Q: What surface does this nanobody cover on its target, the ribonuclease P protein component from Gammaproteobacteria?

A: It lies across a helix, neighbouring strands and their loops, where arginines and lysines surround nonpolar patches. Every structure and binding outcome here is a computer prediction, with no laboratory measurement behind it.

Q: Here is the target: MNRESRQKDDAKDGDGKPSRSFPRARRLLRTRDYARVFKNPRRSSDRYFTVLARTRTSFLPDGPNAPRLGLAIAKKQLRRAVDRNRVKRLVREYFRSEVLPIDHSPQDYVVMARSAVREASNTQLRTSLAEHFERLRRRSPSDTQGPVA

And the starting nanobody: QVQLQESGGGLVQPGGSLRLSCAASGFTDDILQMGWFRQAPGKEREFVAASNWFFDITNYADSVKGRFTISTDNAKNTVYLQMNSLNSGDTAVYYCAAMPLYISSLSGGGVYDYWGQGTQVTVSS

Numbering is sequential along each chain, without an antibody scheme. Each trial is compared with the template, the best design so far, and every substitution is in the nanobody. What happens with Ser105Leu, at a CDR3 serine with no lasting target contact?

A: Predicted binding is greatly reduced, and the variant has no reliable placement on the target. Lost contacts cannot explain this; the bulkier side chain may crowd the interface or disturb the loop.

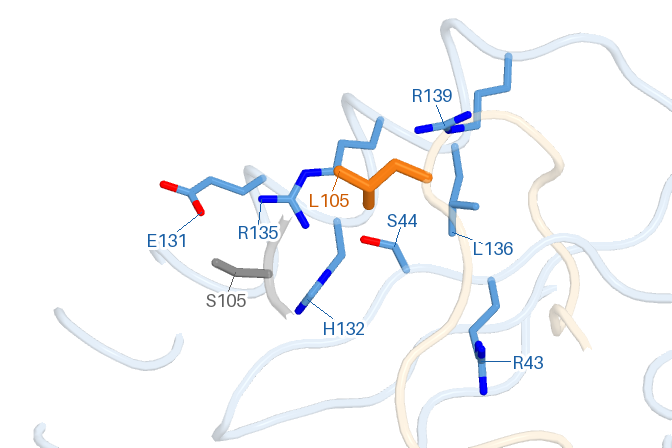
Ser105Leu overlaid on the template's pose near target Arg43, Arg135 and Arg139, with the old side chain gray, the new one orange and target residues blue. The close-ups each come from a single predicted structure, whose polar contacts are dashed; a bond that most other predictions lack is treated as absent in the text.

Q: Leu101Gly and Tyr102Ser come together in CDR3. Leu101 touches target Arg114 and its backbone hydrogen-bonds to Thr50, while Tyr102 lies against target Asp46, Arg47 and Arg114. The result?

A: The pair reduces predicted binding and leaves the pose uncertain. Removing two large side chains probably costs contact area and loosens the loop, though their effects cannot be separated.

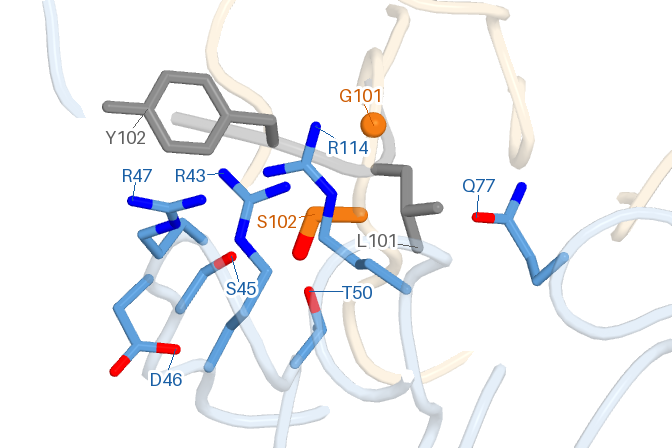
Leu101Gly and Tyr102Ser overlaid on the template's pose, with target Asp46, Arg47, Thr50 and Arg114.

Q: What about Leu32Ala with Gly108Pro? Leu32 in CDR1 rests on target Met112, and the backbone of Gly108 in CDR3 hydrogen-bonds to target Arg139.

A: Predicted binding is sharply reduced, with no dependable pose. Alanine may be too short to reach Met112, or proline may restrict a turn that glycine allows.

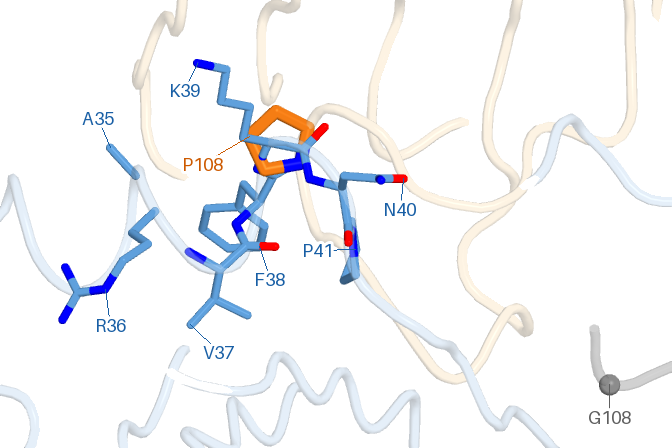
Gly108Pro overlaid on the template's pose, with target residues Ala35 to Pro41.

Q: And Asp29Asn with Phe55His? Asp29 in CDR1 forms a salt bridge with target Arg114, and Phe55 in CDR2 contacts target Phe38 and Ala72.

A: Together they greatly reduce predicted binding, and the complex cannot be modelled with confidence. One removes a charge and the other puts a polar ring on a nonpolar patch; this trial cannot say which matters.

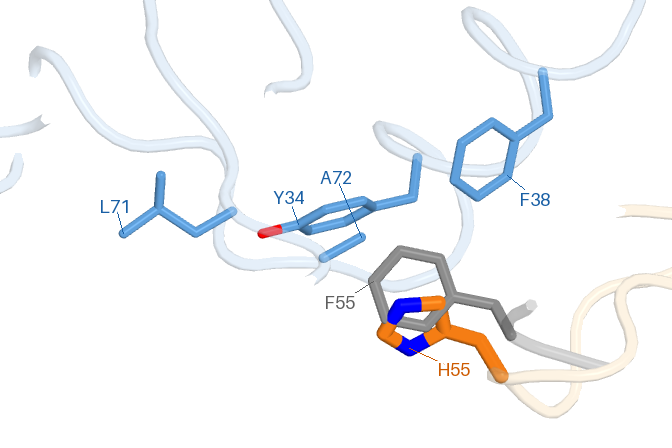
Phe55His with target Tyr34, Phe38, Leu71 and Ala72.

Q: How does Leu32Ile fare, replacing the leucine against target Met112?

A: Predicted binding is improved, and this becomes the template. Ile32 keeps Met112 and also reaches target Phe38, so branching nearer the backbone may suit this nonpolar spot. The nanobody also shifts: its Ile57 leaves Phe38, and its Tyr60 and Pro100 lose backbone hydrogen bonds to target Lys39 and Arg43, respectively.

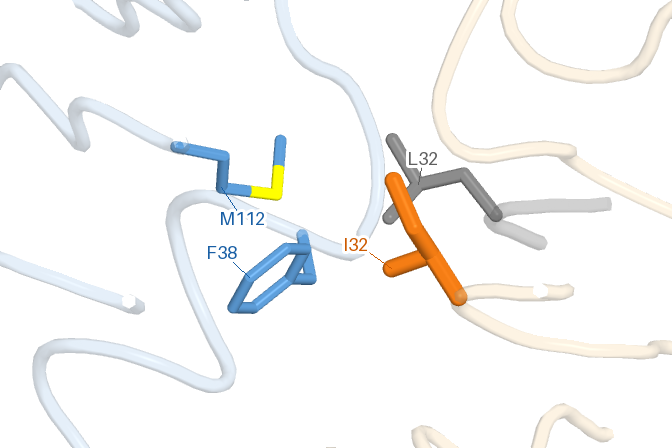
Leu32Ile with target Phe38 and Met112.

Q: Ser107 in CDR3 only grazes target Arg43. What does Ser107Gly do?

A: It leaves predicted binding essentially unchanged and is not kept. Glycine makes no persistent contact, while the nanobody's Pro100 regains its bond to Arg43. The serine side chain seems to contribute little.

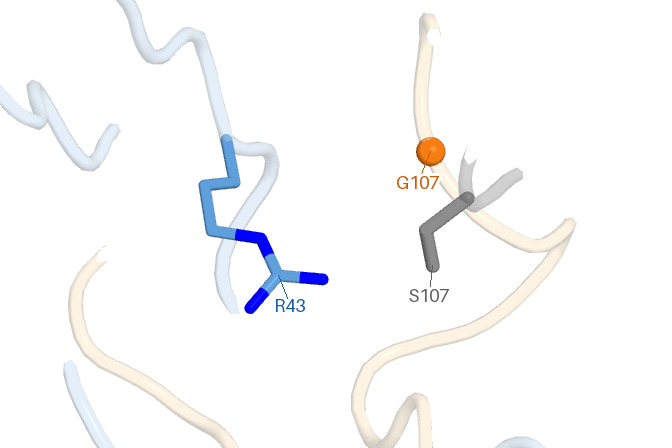
Ser107Gly with target Arg43.

Q: In CDR2, Asn52 touches target Phe38, and Phe54 touches target Ala72 and Ala74. What follows from Asn52Thr with Phe54Trp?

A: The pair improves predicted binding, and both join the template. Thr52 stays on Phe38, and Trp54 keeps only Ala74. The nanobody's Ile57 trades target Thr31 for Phe38, and its Phe55 leaves target Tyr34. Threonine's methyl group or tryptophan's broader ring may cover nonpolar surface better, but neither is tested alone.

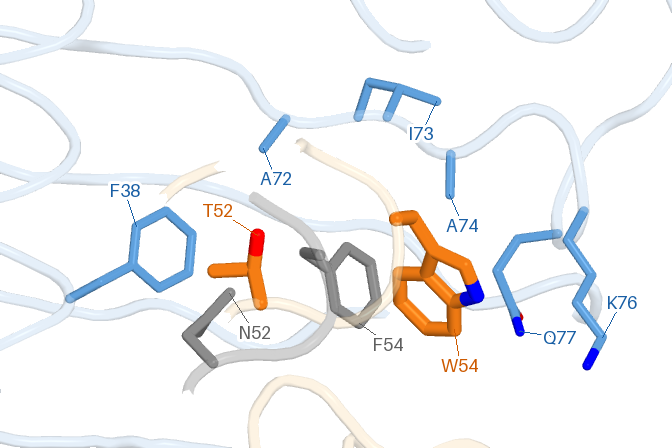
Asn52Thr and Phe54Trp with target Phe38, Ala72, Ala74 and Lys76.

Q: Met99 in CDR3 now lies against target Pro41. What about Met99Glu?

A: Predicted binding is reduced by a wide margin. Glu99 finds no stable partner, the pose moves, and the nanobody's Val111 loses target Asn40. Even on a basic target, a carboxylate probably fits poorly where a nonpolar chain sits.

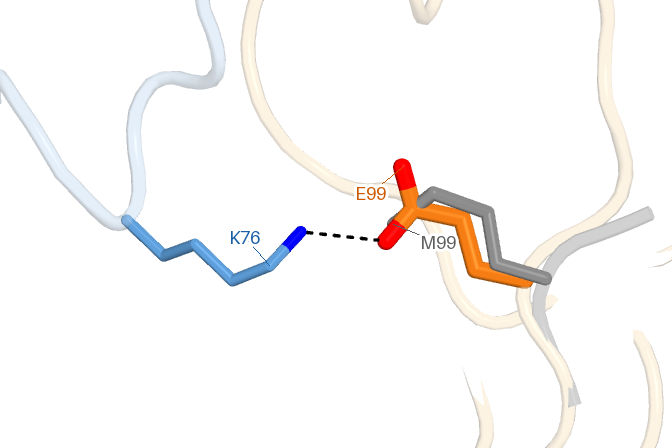
Met99Glu with target Lys76, the template overlaid on the variant's pose.

Q: Asn59 in CDR2 hydrogen-bonds to the backbone of target Ala35 and contacts both Ala35 and Lys39. How does Asn59Pro do?

A: Here predicted binding is heavily reduced. Pro59 merely brushes Ala35, and the nanobody's Tyr102 loses target Ser45. Proline cannot donate a hydrogen bond, which likely removes an anchor on the helix.

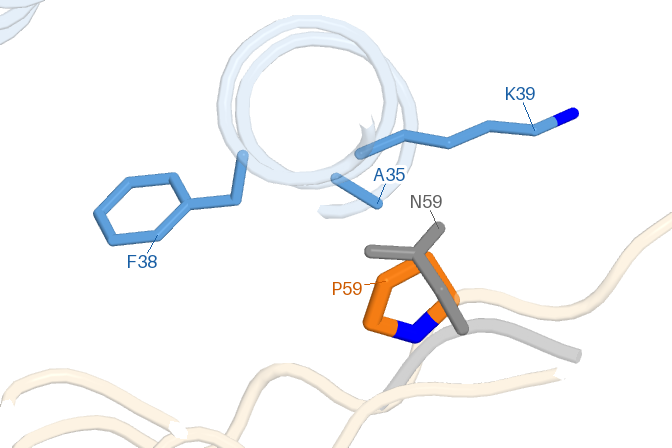
Asn59Pro with target Ala35, Phe38 and Lys39.

Q: And Pro100Leu, where the CDR3 backbone hydrogen-bonds to target Arg43?

A: Predicted binding is improved, so Leu100 enters the template. It keeps the same bond, and the changes lie elsewhere. The nanobody's Phe55, Ile57 and Leu101 gain contact with target Ile73, Tyr34 and Thr50, respectively, while its Asp30 loses a hydrogen bond to Gln77 and its Ile32 leaves Phe38. Removing proline's rigid ring may let the loop settle better.

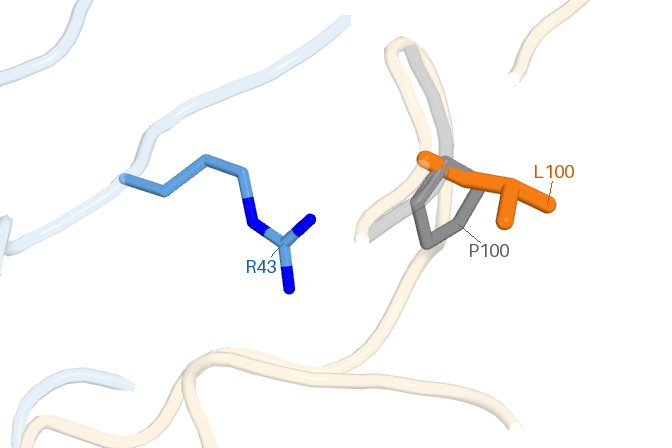
Pro100Leu with target Arg43.

Q: What of Met99Tyr with Ser105Gln? Met99 now touches target Arg43 and Leu52, and Ser105 still has no regular partner.

A: The combination strongly reduces predicted binding. Tyr99 touches Pro41 and hydrogen-bonds to Arg43 but loses Leu52, and Gln105 holds no contact. The contacts do not clearly explain so large a drop. Either substitution could be responsible, since each position also fares badly with a different replacement alone.

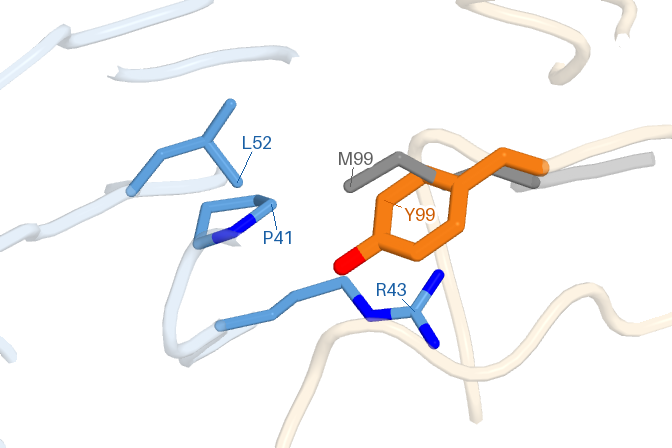
Met99Tyr with target Pro41, Arg43 and Leu52.

Q: Asn59Gly comes with Leu100Asp. Asn59 still holds target Ala35 and Lys39, and Leu100 bonds through its backbone to target Arg43. The outcome?

A: Again predicted binding is greatly reduced. Gly59 hardly reaches Ala35, while Asp100 keeps the backbone bond. The pose shifts and new contacts form, but the nanobody's Tyr102 leaves target Ser45 and Asp46. Losing the asparagine's hydrogen bond would fit the Asn59Pro result, though Asp100 may share the responsibility.

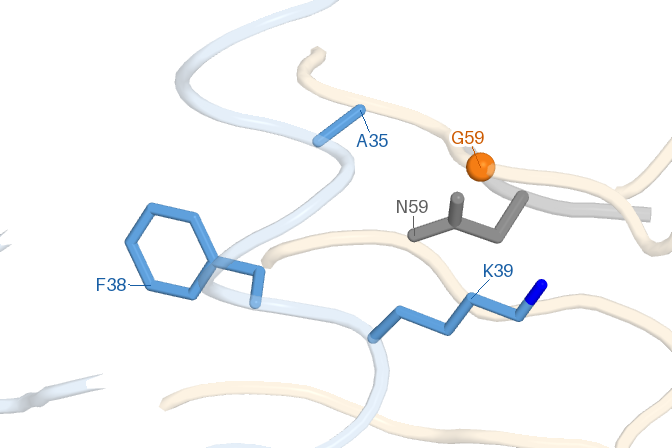
Asn59Gly with target Ala35, Phe38 and Lys39.

Q: Asp113 in CDR3 forms a salt bridge with target Arg43. What does Asp113Asn do?

A: Predicted binding is severely reduced, and no trustworthy pose emerges. Asparagine has nearly the same shape but is neutral, which suggests that the charge matters.

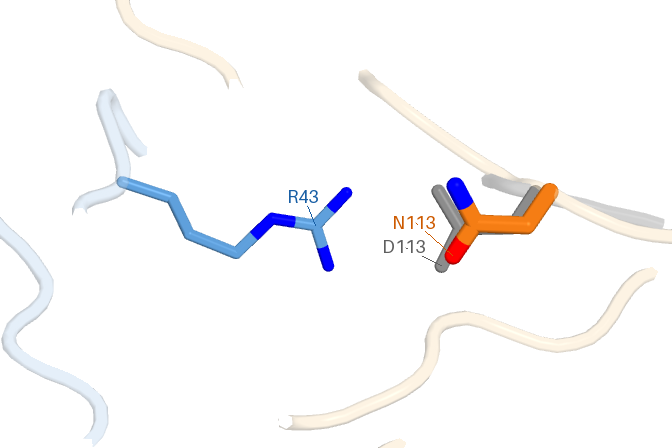
Asp113Asn with target Arg43.

Q: What about Leu101Asp? Leu101 touches target Thr50, Gln77, Met112 and Arg114, and its backbone hydrogen-bonds to Ser45 and Thr50.

A: Predicted binding is about unchanged, so leucine stays. Asp101 keeps the backbone bonds and forms a salt bridge with Arg114, but gives up Gln77 and Met112, and the nanobody's Tyr102 loses target Ser45 and Asp46. The new charge pair may roughly offset the lost packing.

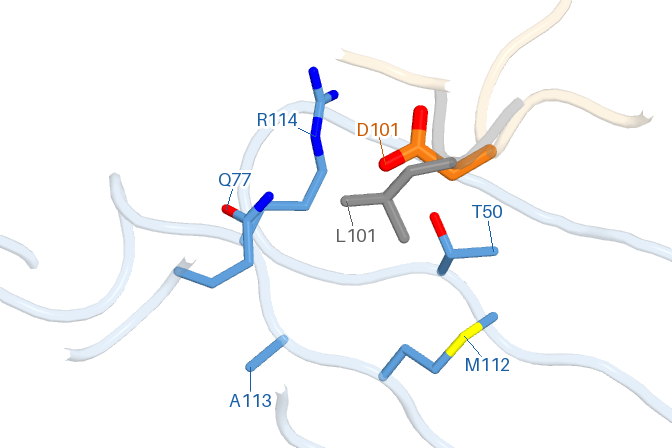
Leu101Asp with target Thr50, Gln77, Met112 and Arg114.

Q: Asp29 now forms its salt bridge with target Lys76. How does Asp29Ser fare?

A: With predicted binding effectively unchanged, the template stands. Ser29 has no enduring contact, but the neighbouring Asp30 takes over the bridge to Lys76 and hydrogen-bonds to target Gln77. That handover probably cushions the loss.

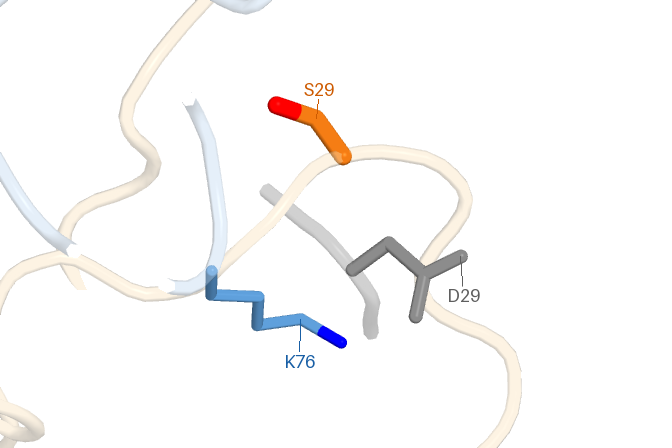
Asp29Ser with target Lys76.

Q: And Asp113Thr, at the aspartate paired with target Arg43?

A: This reduces predicted binding, though less than asparagine does. Thr113 makes no sustained contact. Both neutral replacements fare worse than aspartate, again pointing to the salt bridge.

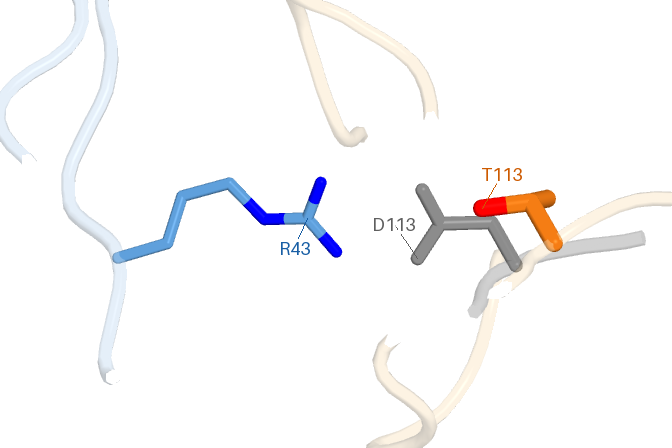
Asp113Thr with target Arg43.

Q: Which design is best overall?

A: The template carrying Leu32Ile, Asn52Thr, Phe54Trp and Pro100Leu. Its predicted binding is greatly improved over the start, and its interface is modelled with confidence.

Its sequence is: QVQLQESGGGLVQPGGSLRLSCAASGFTDDIIQMGWFRQAPGKEREFVAASTWWFDITNYADSVKGRFTISTDNAKNTVYLQMNSLNSGDTAVYYCAAMLLYISSLSGGGVYDYWGQGTQVTVSS

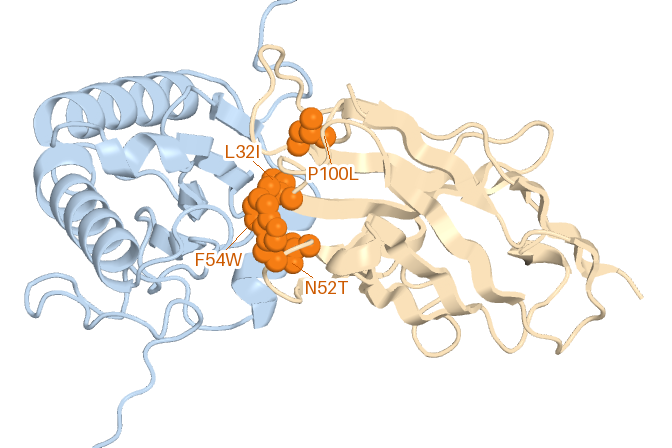
The whole final complex, with the target pale blue, the nanobody pale orange and the side chains that differ from the start as orange spheres.

Q: What does this target want from a binder?

A: The predictions favor nonpolar cover with a few well-placed polar anchors. That cover comes from the nanobody's Ile32 against target Met112, and from Thr52, Trp54, Phe55 and Ile57 across target Phe38 and the stretch from Ala72 to Ala74. The anchors are the nanobody's Asn59, donating a hydrogen bond to the backbone of target Ala35, and its negatively charged Asp113, paired with target Arg43.

In CDR3, they favor methionine at 99, leucine over proline at 100 and a small serine at 105, with the backbone at 100 and 101 bonding to the target's strands. Position 101 accepts leucine or aspartate, and 29 and 107 tolerate serine and glycine, respectively.

They argue against neutralizing Asp113, removing the hydrogen-bond donor at 59, adding bulk at 105 or shrinking 101 and 102 together. Negative charge is not favored everywhere on this basic surface: glutamate at 99, with no partner, is a substitution to avoid.